The target was the molybdenum-pterin-binding protein MopA from Candidatus Brocadiales, possibly a single domain of it.

Target sequence: MFVTHFCFYNRYSFYLTPLCQYRYNASGLMKVKFKIWMEQDGSVAFAEGRRMLLEAVDRLGSLNAAAKELGMSYRAAWGKIKATEKTLGMKLLDVTTGGKGGGGAKLTREARELVSFYNSYMQKISLIAEKEFKLMFKQK

Starting nanobody, numbered sequentially along the chain: DVQLQASGGGSVQAGGSLRLSCVASQNILDFFYVGWYRQVPGSQRERVALIFNGKTFYAGSVEGRFTISRDNAKNSIYLQMNNLKPEDSAVYYCRAAGARSYWGQGTQVTVSS

All structures and effects of sequence changes described here were computed, and none was measured.

## Arg100Lys

Within the binder, the Arg100Lys replacement increased predicted affinity for the target. Arg100, in CDR3, had only grazed Asp41 in a target loop, and the lysine did the same. Both offer a positive charge near this acidic residue, so the contacts did not explain the gain. The mutant became the working design.

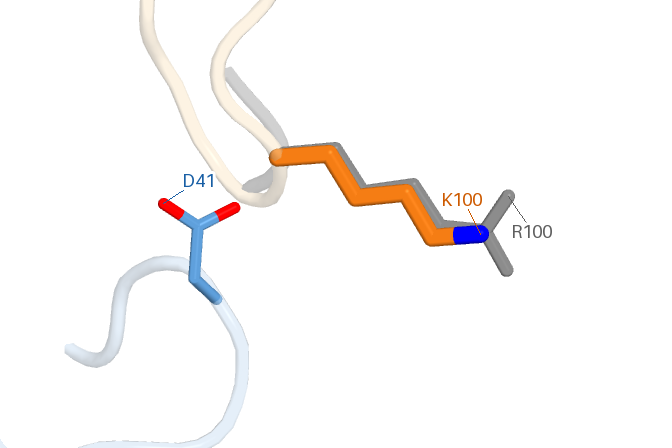
Arg100Lys beside target Asp41, with the old side chain in gray, the new one in orange and target residues in blue. The close-ups each come from a single predicted structure, whose polar contacts are dashed; the description keeps to bonds found in a majority of the models.

## Leu29Glu and Tyr33Leu

The complex with the binder bearing Leu29Glu and Tyr33Leu, both in CDR1, was predicted to be tighter than with the working design. Position 29 made no lasting target contact in either form. Tyr33 had hydrogen-bonded to the target's Gln40 and Leu88 backbone and rested against Leu88 and Met90; leucine kept only the Met90 contact.

Elsewhere, binder Arg47 and Asn53 gained packing against target Lys91 and Phe117, respectively, and binder Ser101 formed a hydrogen bond to Gln40. A smaller residue at 33 may have let the binder settle differently, but the two effects could not be separated. Both replacements were carried forward.

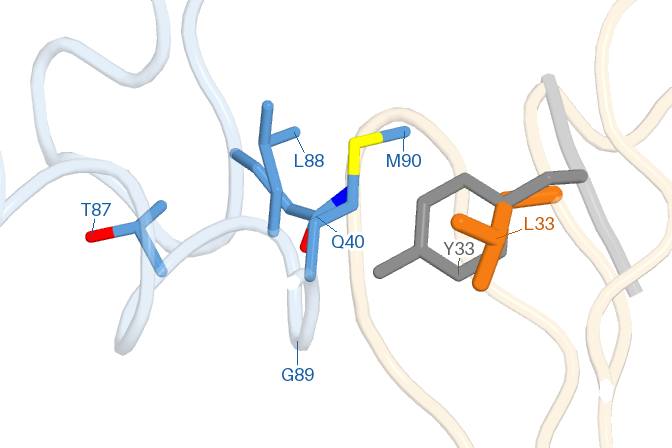
Tyr33Leu with target Gln40, Thr87, Leu88, Gly89 and Met90.

## Arg95Leu and Ala97Tyr

Modelling suggested that Arg95Leu with Ala97Tyr, both in CDR3, severely hindered recognition of the target. Arg95 had donated hydrogen bonds to the target's Gln40 and to the backbone of Thr87 and Leu88, while Ala97 had merely brushed Gln40. The mutant could not be placed reliably on the target. Leucine cannot make those bonds, and tyrosine might have crowded the loop, so either could have been responsible. Neither was kept.

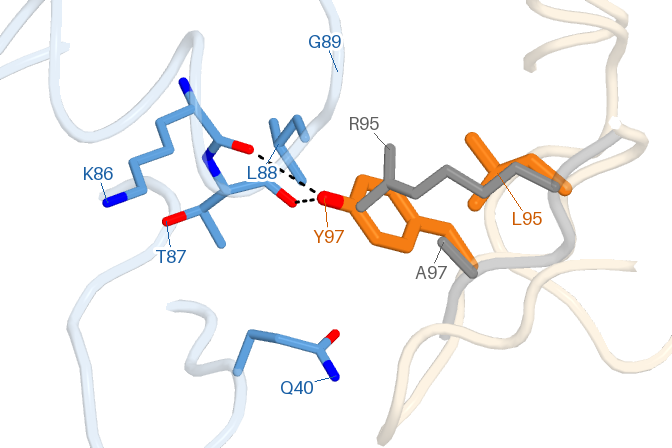
Arg95Leu and Ala97Tyr with target Gln40 and Lys86 through Gly89.

## Phe57Lys and Gly98Ser

Compared with the working design, the Phe57Lys and Gly98Ser mutant ranked far lower for predicted binding. Phe57, in CDR2, had lain against the target's helical Arg109, Glu110 and Glu113, and Gly98, in CDR3, had bonded to target Gln40 through its backbone. No dependable binding arrangement emerged. Although lysine might seem suited to two glutamates, it lacks a flat face to rest on their side-chain carbons; serine may also have restricted the loop's shape. The pair was discarded.

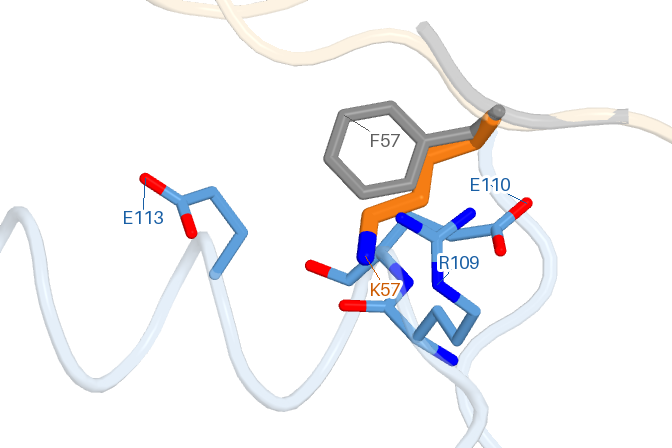
Phe57Lys, laid onto the earlier design's pose, with target Arg109, Glu110 and Glu113.

## Asn53Leu and Phe57Trp

The mutant carrying Asn53Leu and Phe57Trp in CDR2 was expected to bind much more weakly than the working design. Asn53 had hydrogen-bonded to target Glu113 and packed against both it and Phe117. Leucine removed the donor, while tryptophan enlarged the ring lying on the target's Arg109, Glu110 and Glu113. The mutant's position on the target was uncertain, leaving the cause unresolved, and the working design stood.

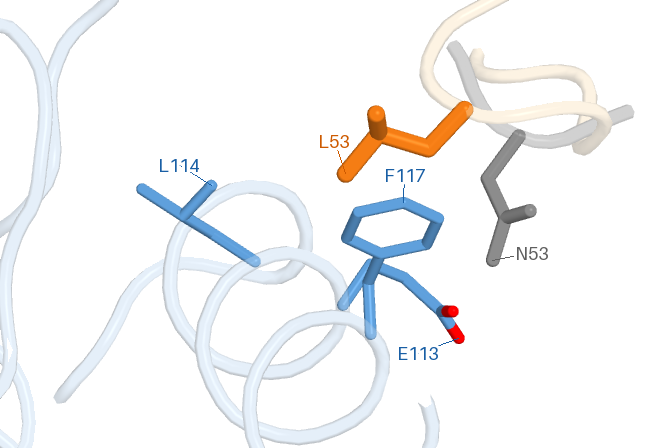
Asn53Leu with target Glu113, Leu114 and Phe117.

## Phe52Ser and Arg95Lys

With Phe52Ser and Arg95Lys, predicted binding deteriorated sharply. Phe52, in CDR2, had covered a largely hydrophobic patch formed by the target's Met90, Glu113, Leu114 and Phe117, which a small polar serine could hardly fill. Lysine preserved the charge of binder Arg95 but not the broad guanidinium group that can bridge several acceptors. No credible complex was obtained to distinguish these losses, and neither replacement was retained.

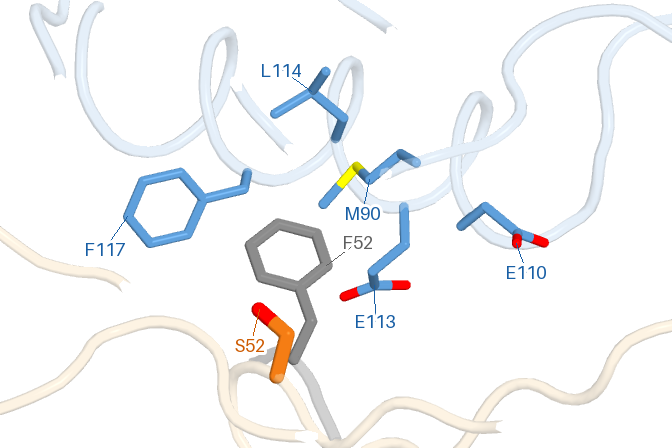
Phe52Ser, laid onto the earlier design's pose, with target Met90, Glu110, Glu113, Leu114 and Phe117.

## Arg95His

On its own, Arg95His greatly decreased the binder's computed affinity. Histidine made only glancing contact with target Leu88 and Gly89, and the arginine's bonds to Gln40, Thr87 and Leu88 disappeared. Binder Ser101 also lost its hydrogen bonds to target Gln40 and Asp41. New packing of binder Phe32 on target Leu114, and of binder Leu33 on target Leu88, did not compensate.

Together with the leucine and lysine mutants, this suggested that arginine's reach and multiple donors helped to anchor CDR3. Arg95 stayed.

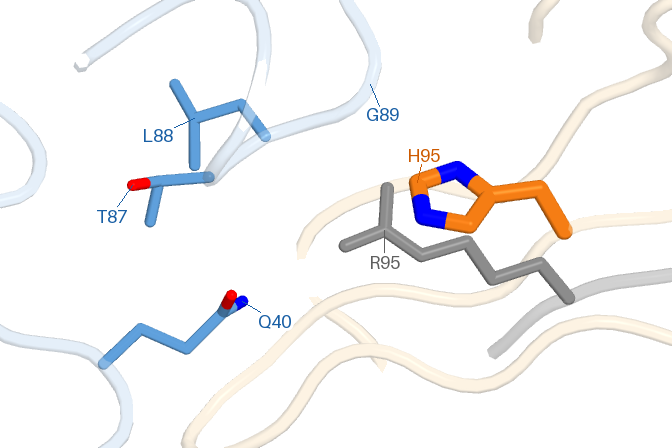
Arg95His with target Gln40, Thr87, Leu88 and Gly89.

## Leu33Asn

The complex formed with the Leu33Asn mutant was predicted to be about as tight as with the working design. Binder position 33 exchanged its packing on target Met90 for a hydrogen bond to the target's Leu88 backbone, and binder Asn53 lost contact with target Phe117. The polar gain seemed roughly to balance the lost packing. The working design kept its leucine.

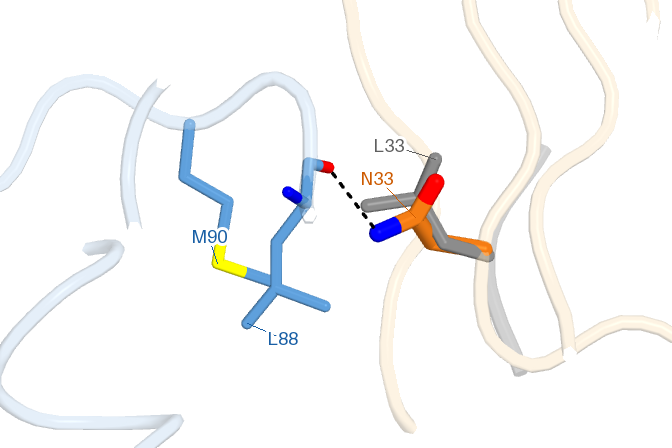
Leu33Asn with target Leu88 and Met90.

## Leu50His and Phe57Tyr

The model indicated that Leu50His with Phe57Tyr, both in CDR2, strongly impaired recognition. Leu50 had made a nonpolar contact with target Met90, and Phe57 had rested on target Arg109, Glu110 and Glu113. The mutant had no well-defined position on the target. A polar imidazole may have suited the methionine poorly, or the added hydroxyl may have lacked room. Both replacements were dropped.

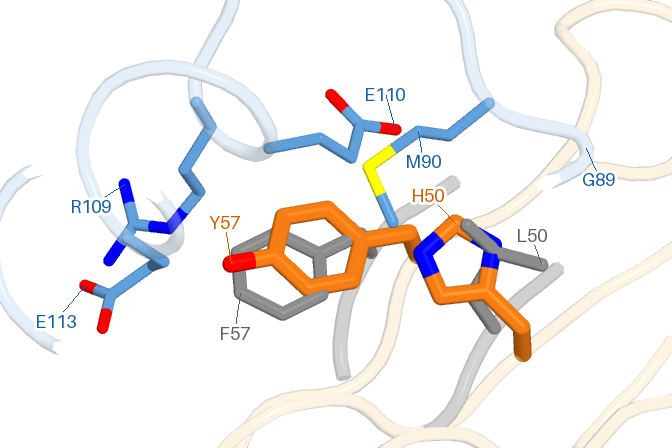
Leu50His and Phe57Tyr with target Gly89, Met90, Arg109, Glu110 and Glu113.

## Leu33Asn and Ala97Ser

Set against the working design, the mutant with Leu33Asn and Ala97Ser ranked higher for predicted binding. Asn33 again traded target Met90 for a hydrogen bond to the Leu88 backbone. Ser97 lightly touched target Gln40, Thr87 and Leu88, where alanine had reached only Gln40. Binder Phe32 gained packing on target Leu114, and binder Lys100 on target Asp41. The binder's Arg47 and Asn53 lost their respective contacts with target Lys91 and Phe117, and its Arg95 no longer bonded to Gln40.

Because Leu33Asn alone had been neutral, the gain probably came from the serine, by itself or in concert with Asn33, perhaps through a subtle change in fit. Both replacements entered the working design.

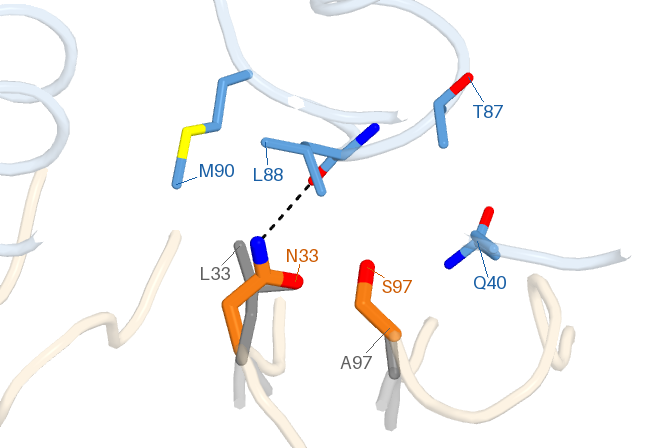
Leu33Asn and Ala97Ser with target Gln40, Thr87, Leu88 and Met90.

## Phe52Gly and Asn53Glu

The Phe52Gly and Asn53Glu mutant was expected to show far weaker binding than the working design. Glycine removed the ring that had covered target Met90, Glu113, Leu114 and Phe117, while glutamate put a negative charge where asparagine had hydrogen-bonded to Glu113. Lost packing and charge repulsion were both plausible causes, but no trustworthy complex was available to tell them apart. The mutant was set aside.

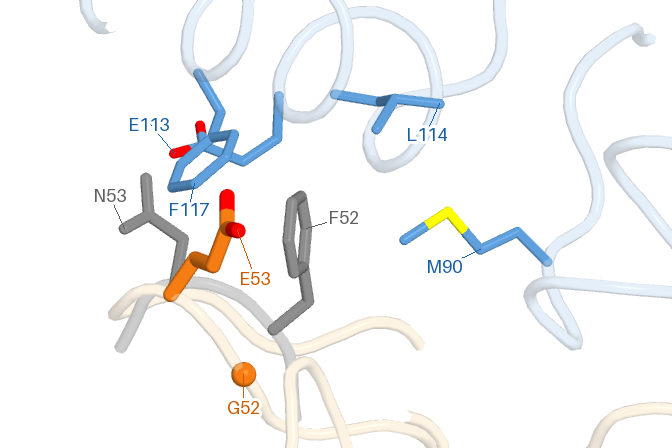
Phe52Gly and Asn53Glu, laid onto the earlier design's pose, with target Met90, Glu113, Leu114 and Phe117.

## Phe57Trp

With Phe57Trp alone, modelled binding fell steeply. The phenyl ring's seat on target Arg109, Glu110 and Glu113 gave way to no reliable arrangement. Aromatic character was thus insufficient, and the site appeared to favor phenylalanine's particular size and nonpolar shape, consistent with the lysine and tyrosine mutants. This replacement could also have accounted for the earlier result with Asn53Leu. Phe57 remained.

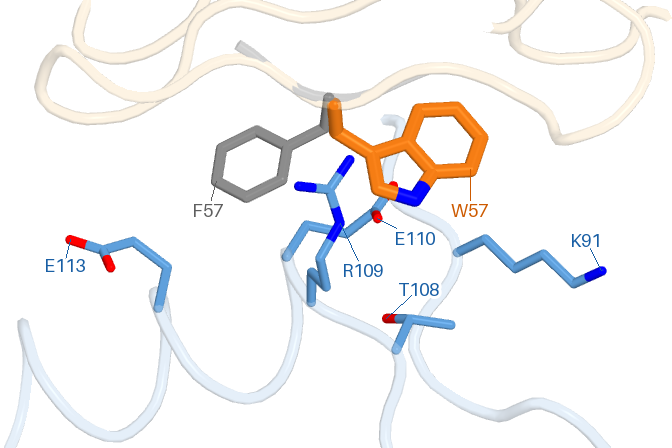
Phe57Trp, laid onto the earlier design's pose, with target Lys91, Thr108, Arg109, Glu110 and Glu113.

## Phe52Leu

The Phe52Leu replacement markedly lowered predicted affinity. Leucine still packed against target Met90 and Glu113 but no longer reached Leu114 or Phe117. In CDR3, Arg95 gained a hydrogen bond to the target's Lys86 backbone and Ser97 gained bonds to Gln40 and the Thr87 backbone, while Ser101 lost its bond to Gln40. The added polar contacts apparently could not replace a ring spanning the whole patch, an interpretation that also fitted the serine and glycine mutants. Phe52 was kept.

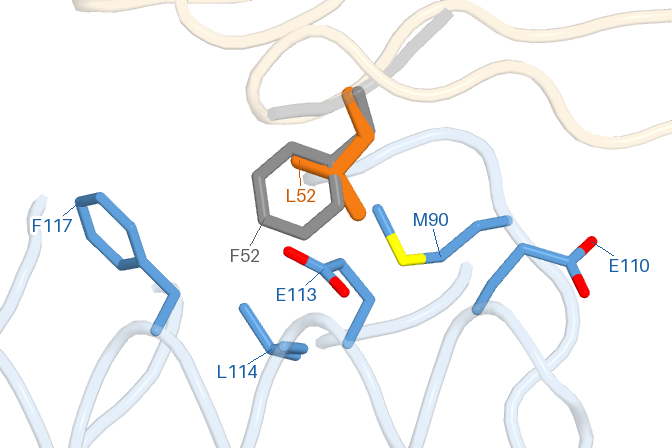
Phe52Leu with target Met90, Glu110, Glu113, Leu114 and Phe117.

## Leu50Pro and Phe52Leu

The complex with the binder bearing Leu50Pro and Phe52Leu was predicted to be much looser than with the working design. Both original residues had packed against target Met90, and the mutant could not be positioned with confidence. Phe52Leu alone had already been costly; proline may additionally have distorted the binder's backbone. Neither replacement was adopted.

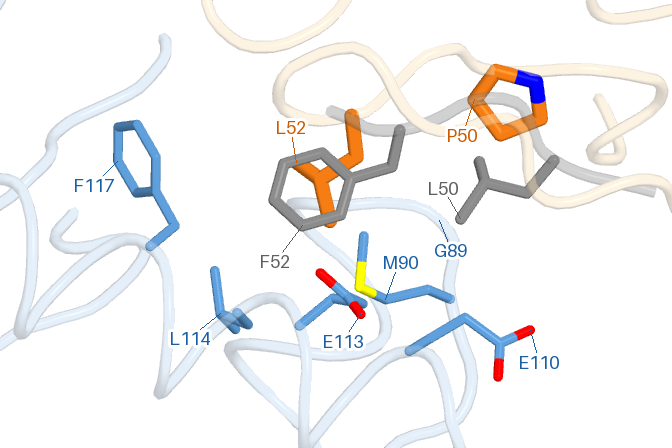
Leu50Pro and Phe52Leu with target Gly89, Met90, Glu110, Glu113, Leu114 and Phe117.

## Phe57Asp and Gly98Asn

Modelling suggested that Phe57Asp with Gly98Asn greatly hindered recognition. Aspartate replaced the ring with a negative charge near target Glu110 and Glu113, where repulsion might have outweighed any attraction to Arg109. Gly98 had by now only skimmed target Gln40. No convincing complex resulted, the role of Asn98 remained unknown, and the working design was unchanged.

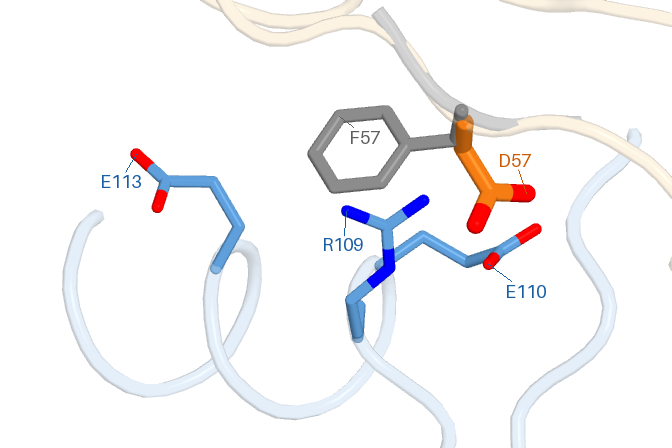
Phe57Asp, laid onto the earlier design's pose, with target Arg109, Glu110 and Glu113.

## What the predictions favored

The best design carried Leu29Glu, Tyr33Asn, Ala97Ser and Arg100Lys. It was predicted to bind far better than the starting nanobody, through a confidently modelled interface.

Final sequence: DVQLQASGGGSVQAGGSLRLSCVASQNIEDFFNVGWYRQVPGSQRERVALIFNGKTFYAGSVEGRFTISRDNAKNSIYLQMNNLKPEDSAVYYCRASGAKSYWGQGTQVTVSS

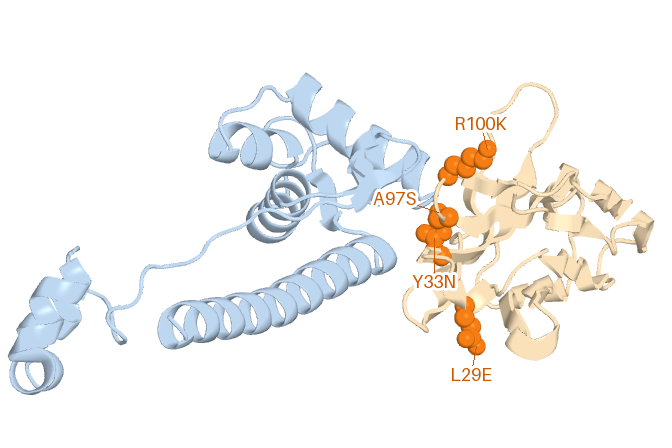
The final complex, with the target in pale blue, the binder in pale orange and side chains that differ from the start as orange spheres.

The predictions favored a binder with Phe52 spanning the target's Met90, Leu114 and Phe117, Phe57 lying on its Arg109, Glu110 and Glu113, and Arg95 bonding to its Thr87 and Leu88 backbone. Single replacements at each of these positions were very costly. Binder Phe32 and Leu50 extended the hydrophobic contact, and Asn53 and Tyr37 supplied hydrogen bonds to target Glu113 and Gly89, respectively. Salt bridges joined binder Arg47, Lys55 and Glu63 to target Glu110, Glu113 and Arg109, in that order. None of these supporting residues was tested alone.

There was more latitude near target Gln40, Asp41 and Leu88, where the binder fared best with compact polar residues at 33 and 97 and lysine at 100. The predictions argued against shrinking the binder's Phe52, enlarging Phe57 or shortening Arg95 and, less certainly, against polar or proline replacements of Leu50 and acidic residues facing the target's glutamates.